# Substitutions at a nanobody interface with prefoldin subunit 2

The surface covered by the nanobody comprised one face of a helix and a neighboring strand in prefoldin subunit 2 from Ditrysia, together with nearby loop residues and part of a second helix. All structures and binding effects were computed rather than measured.

Target sequence: MSQKASTKNPKAKTSEEIFTGFQALRGEQRQLANKISELEMDLNEHKIVIETLRGVDKTRKCFRMVGGVLVERTVAEVLPELESNCEQLPKALKALEEQLSKKGREINEYIECHDIRLQRVDQPPAEAAPEQPSKSNVLVASG

Starting nanobody: DVQLQASGGGSVQAGGSLRLSCVASQNISRSNGLGWYRQVPGSQRERVALIALNIILYAGSVEGRFTISRDNAKNSIYLQMNNLKPEDSAVYYCRAYLGGSYWGQGTQVTVSS

The predicted pose of the binder on its target:
Amino acid sequence: MSQKASTKNPKAKTSEEIFTGFQALRGEQRQLANKISELEMDLNEHKIVIETLRGVDKTRKCFRMVGGVLVERTVAEVLPELESNCEQLPKALKALEEQLSKKGREINEYIECHDIRLQRVDQPPAEAAPEQPSKSNVLVASG
Amino acid sequence: DVQLQASGGGSVQAGGSLRLSCVASQNISRSNGLGWYRQVPGSQRERVALIALNIILYAGSVEGRFTISRDNAKNSIYLQMNNLKPEDSAVYYCRAYLGGSYWGQGTQVTVSS
């Protein structure tokens, strides 16, 4: 007989499973948003430094902090690296923004599916069907 | 708005040292850039030091003598000024980029020969 798991009964997910799934999706959404924010700050810092270094003689010294140690460089050595990073950061941001958009749609679909299931009250089976345990408690998502 | 409070200026003889401090009213750990500038009346404000992207840049006139640093736990930016020269006399301003550009009120440094 079905125990607490009831996974043999092809029915909808429990309310707890629905809530847990929603929280997982929201968590993933938050992680994506945080990463985007981090990269936007990184991009802004690149723009500030690049603008500054472009106005300075290329032989001028600058220092890079690497693992707590200051490493002496020249503007000529650093500027191309920063310009390359600055070119790549918008591409990474675009990819993350697309993932965030997809996650948002996934969350909306999850909400609609949840609302549809909560609004529908299936009749209890008049009796245990003589045949199959209905393993296909398939959530019919419209959308 | 971010408020920046600069302090630590004063009078010192040439060859002396001063340490400037700048305390921000908000968290600076994710700033886009932090800097110190100076201005003599009648002149444009000059960048003395910049820290951003783990890169530090100094004006040529102060290289080797000044050190910029930050303490994120105290929301503070510092400028250690060694071997001061009369030419270093100016009002020193801290600057922070935190979604926008913000300036401290300035602290006077006077170096006598």

Residues were numbered sequentially along each chain, without an antibody numbering scheme. Initially, nanobody CDR2 made backbone hydrogen bonds to F63 and M65 of the target strand, while all three CDRs touched the helix between target N44 and L53. Each mutant was made from, and compared with, the best design so far, termed the parent sequence.

## CDR2 and its flanking loops

I56E with Y97M ranked worse than the parent sequence. Nanobody I56 had shared a backbone hydrogen bond with target F63, and Y97 in CDR3 had rested against target I48. The mutant could not be placed reliably. A charge beside the hydrophobic strand residues or loss of the aromatic ring may have been responsible.

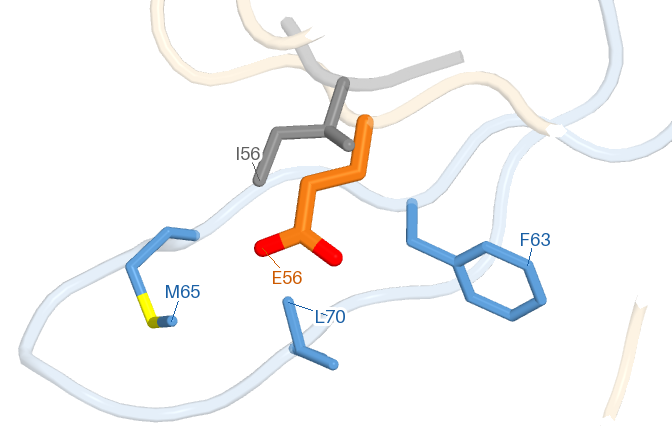
I56E near target F63, M65 and L70, with the old side chain in gray, the new one in orange and target residues in blue. Dashes in these pictures mark polar contacts in a single prediction; the text goes by what most predictions agree on, which may be fewer bonds.

The calculation disfavored L53G combined with N54S. In the parent, nanobody L53 lay against target E45, H46 and V49, while N54 packed against target M65 and hydrogen-bonded to its backbone. No dependable binding mode emerged. Removing the leucine side chain plausibly weakened the modelled helix contact, although its effect was not isolated.

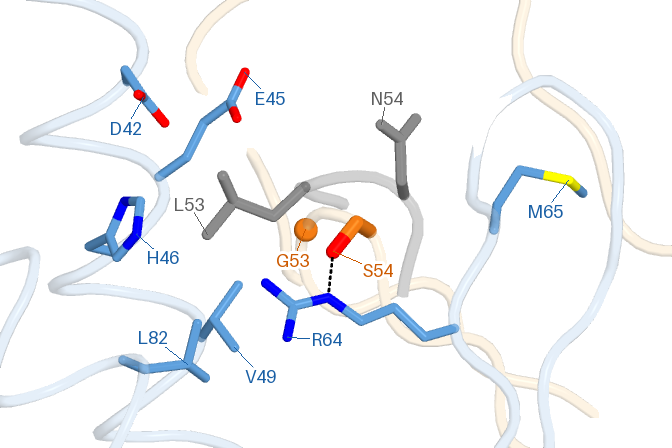
L53G and N54S with target residues including E45, H46, V49 and M65.

R30E, in CDR1, produced a predicted loss. The arginine had only grazed target E38 and M41, and the mutant's placement was uncertain. Since little packing was at stake, repulsion between the new glutamate and the acidic helix was a possible cause.

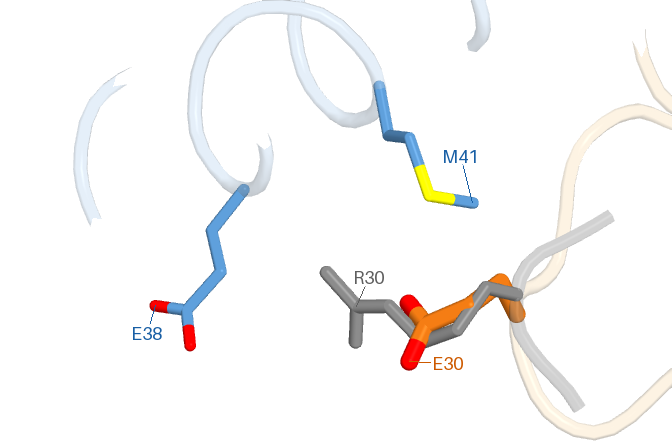
R30E, superimposed on the parent pose, near target E38 and M41.

The L50S and A52V mutant came out behind in the prediction. Nanobody L50 had packed against target T52, and A52 had lightly touched target V49. Serine may have removed useful nonpolar surface, or branched valine may have crowded the helix; without a trustworthy pose, neither explanation could be checked.

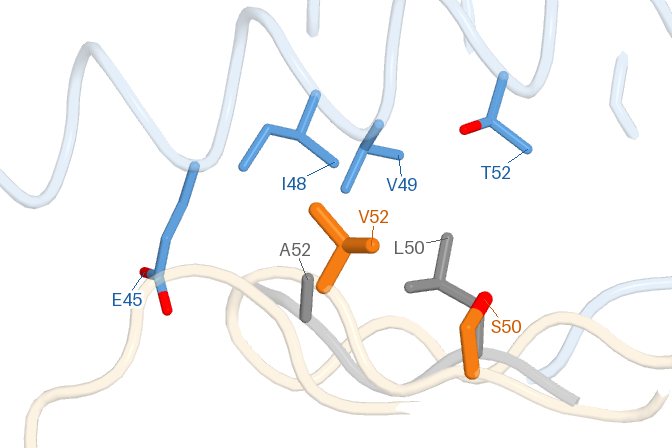
L50S and A52V, laid onto the parent pose, with target E45, I48, V49 and T52.

N54Q left the ranking essentially unchanged and was not retained. Glutamine kept the backbone hydrogen bond to target M65 but lost the packing against it, suggesting that the main chain supplied the more important contact here.

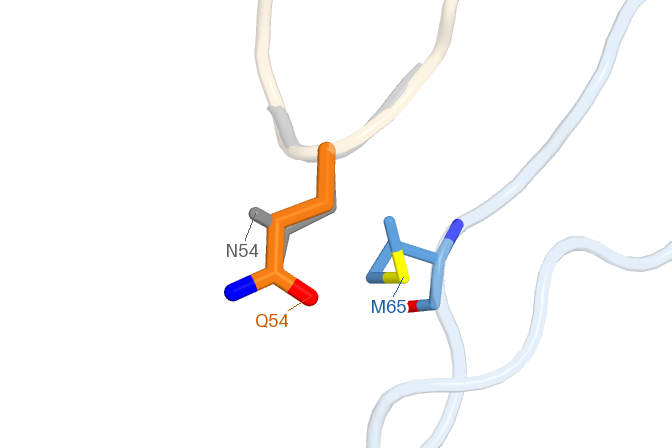
N54Q beside target M65.

With R30Y and I55V, the modelled interface deteriorated. Nanobody R30 had been peripheral, whereas I55 had nestled among target C62, R64 and L82. Valine, one carbon smaller, may have filled that site less well, but the complex was poorly defined and the bulky tyrosine could also have contributed.

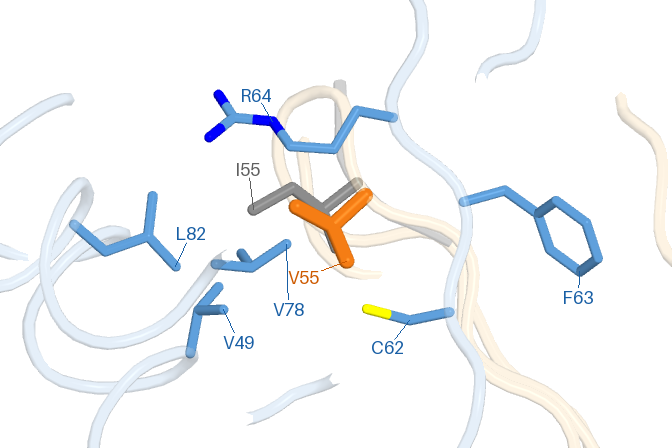
I55V among target residues including C62, R64, V78 and L82.

L50G together with A59T ranked worse. Glycine removed the side chain that had met target T52, while threonine enlarged a residue that had just reached target loop residue R60. No reliable new contacts could be assigned, and the two effects remained unresolved.

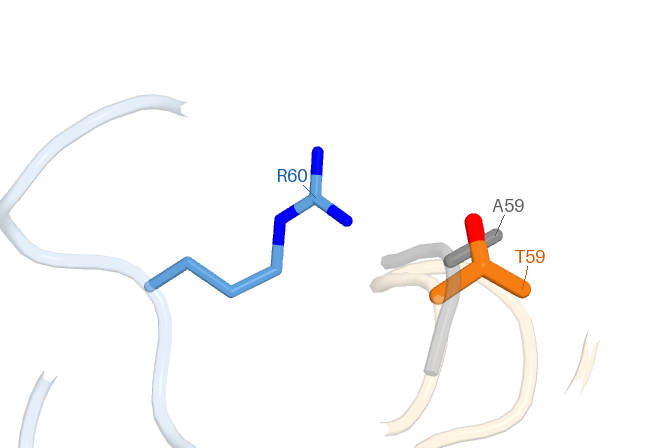
A59T beside target R60.

## The face of the target helix

N32A, in CDR1, ranked about level with the parent sequence, which was kept. Asparagine had contacted target N44 and E45, whereas alanine contacted E45 alone. The N44 contact therefore appeared dispensable.

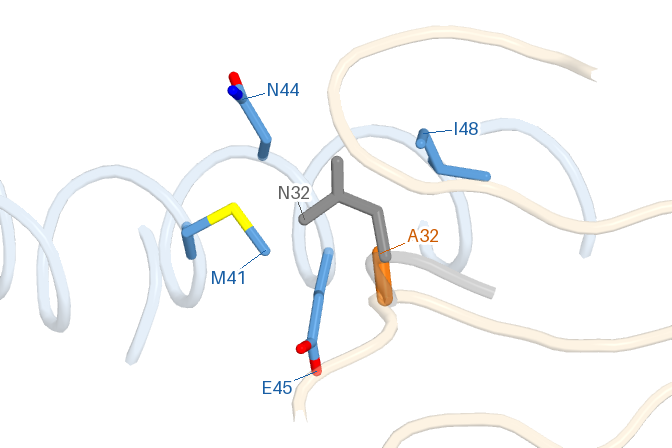
N32A with target M41, N44, E45 and I48.

L50V alone was disfavored by the calculation. Leucine had reached target T52, but the valine mutant gave no convincing pose. Because valine is also hydrophobic, leucine's length and shape probably mattered, consistent with the earlier serine and glycine double mutants.

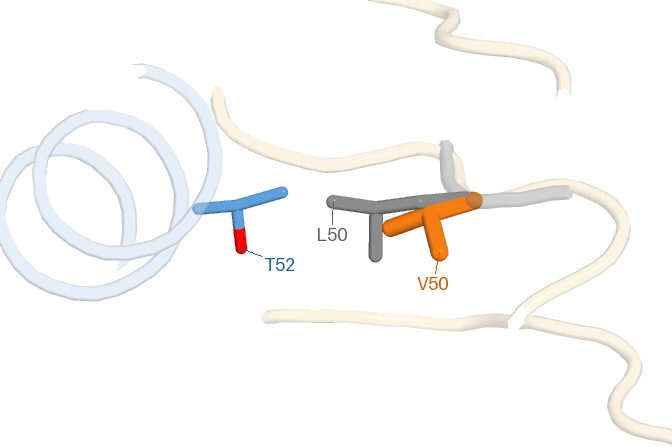
L50V, superimposed on the parent pose, beside target T52.

G33P produced a predicted gain and entered the parent sequence. This CDR1 glycine had only skimmed target E45, whereas proline packed against target I48. Elsewhere, nanobody A52, N54 and L57 gained packing with target V49, R64 and V56, respectively, while nanobody R47, L53 and N54 lost packing with target T52, E45 and M65. The proline ring probably suited the nonpolar patch on the helix and may also have stiffened the loop.

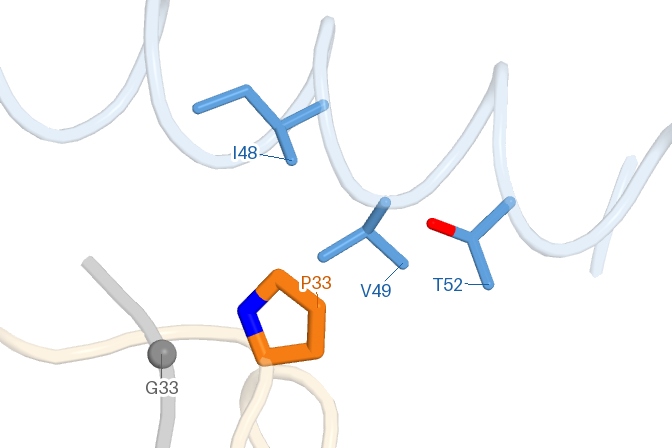
G33P with target I48, V49 and T52.

## CDR1 and CDR2 between helix and strand

A52M with N54S ranked far worse than the new parent sequence. Nanobody A52 had sat against target V49, and N54 had contacted target R64 while hydrogen-bonding to the M65 backbone. The mutant's position could not be established. Methionine may have been too large for the space beside the helix, although N54S, also present in an earlier disfavored pair, could not be excluded as a cause.

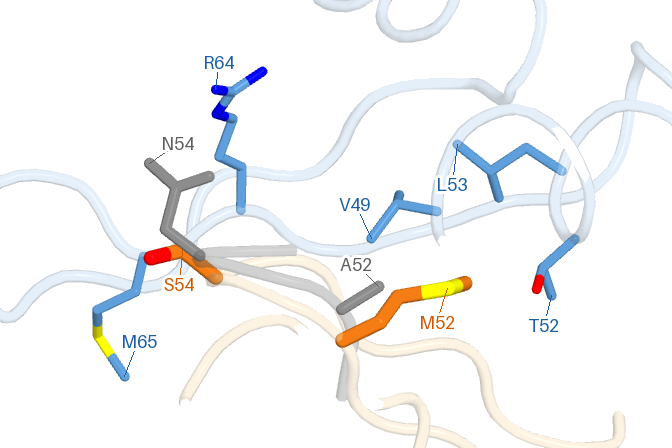
A52M and N54S with target V49, T52, L53, R64 and M65.

The modelled interface improved with N32A and N54G, and both were carried forward. Nanobody A32 touched target E45 more lightly than asparagine had, while G54 gave up packing with target R64 but kept the backbone bond to M65. Target E45 gained a hydrogen bond from nanobody S31 and packing from P33 and L53, whereas nanobody A52 and L57 lost their packing with target V49 and V56. Glycine may have eased the CDR2 turn and let the loops resettle. The earlier neutrality of N32A fitted this reading, but that comparison lacked P33, so a joint effect remained possible.

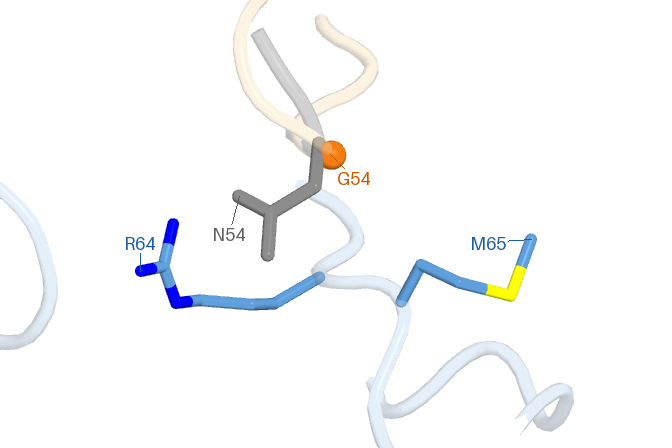
N54G beside target R64 and M65.

R30S with A52G came out ahead in the prediction, and this mutant became the parent sequence. Nanobody position 30 had no persistent target contact before or after, and position 52 remained in marginal contact with target V49. The contacts did not explain the gain, although a preference for little bulk at position 52 would fit the valine and methionine mutants.

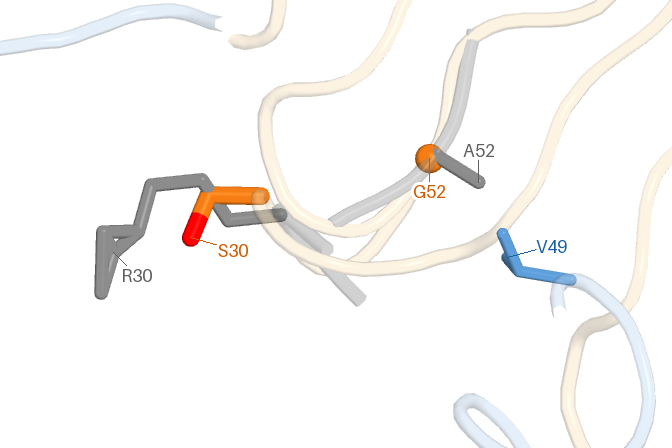
R30S and A52G, shown with target V49.

I55V combined with L57Y gave a predicted loss. At nanobody position 55, valine kept contact with target V78 and L82 but exchanged C62 for R64. Nanobody L57 had brushed the helix and adjoining loop, whereas tyrosine packed against target L53, V56 and C62. Nanobody L53 also gained a backbone hydrogen bond to target R64, and I56 gained packing with target F63. The added contacts were thus insufficient. Both mutants containing I55V were disfavored, hinting that isoleucine fitted better, though neither isolated it.

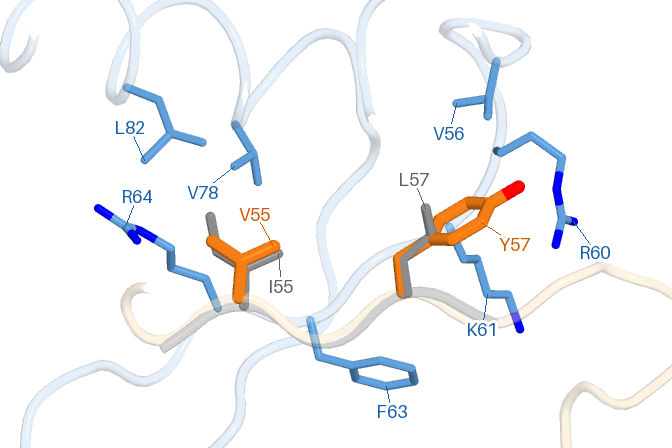
I55V and L57Y with target residues including V56, R64, V78 and L82.

The L53Y and Y58R mutant came out far behind in the prediction. Nanobody Y53 kept leucine's packing with target E45 and H46, reached D42, and formed hydrogen bonds to D42, E45 and, through its backbone, R64. However, it lost target V49, and the bond between nanobody S31 and target E45 disappeared. Nanobody R58 preserved tyrosine's backbone bond to target R60 and its packing with F63. The larger ring at position 53 may have disturbed the fit around E45, or arginine may have been poorly tolerated near basic target R60 and K61.

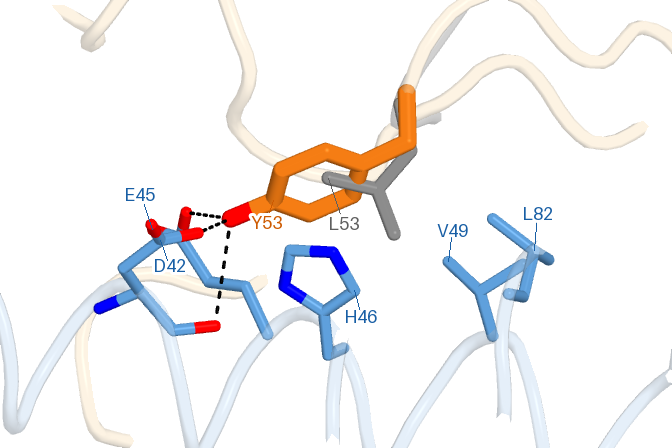
L53Y with target D42, E45, H46, V49 and L82.

## The interface as a whole

The best design carried R30S, N32A, G33P, A52G and N54G. It ranked far better than the starting nanobody, and its interface was predicted with moderate confidence.

Final nanobody: DVQLQASGGGSVQAGGSLRLSCVASQNISSSAPLGWYRQVPGSQRERVALIGLGIILYAGSVEGRFTISRDNAKNSIYLQMNNLKPEDSAVYYCRAYLGGSYWGQGTQVTVSS

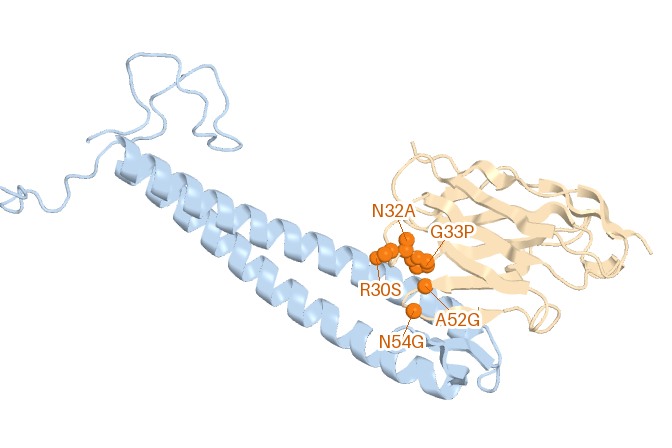
The final complex, with the target in pale blue, the nanobody in pale orange and side chains differing from the start as orange spheres.

Along the target strand, the predictions favored main-chain pairing, with nanobody G54 bonded to target M65, I56 to F63, and the Y58 backbone to nearby R60. Hydrophobic side chains flanked this pairing: nanobody I55 against target C62, V78 and L82, I56 against L70, and Y58 against F63. Framework E63 added a salt bridge to target K61.

On the helix, the favored arrangement placed nanobody P33 against target E45, I48 and V49, leucines at positions 50 and 53 against target T52 and V49, and S31 in a hydrogen bond with target E45. Nanobody R47 and Y97 completed the contact at target T52 and I48. Small residues were favored at nanobody positions 30, 32, 52 and 54, although these gains arose in pairs.

The predictions argued most directly against glutamate at nanobody position 30 and against shortening L50. Less certainly, the double mutants argued against bulk at position 52, shortening I55, replacing L53 with glycine or tyrosine, and charge at positions 56 and 58. Additional contacts alone did not ensure stronger predicted binding.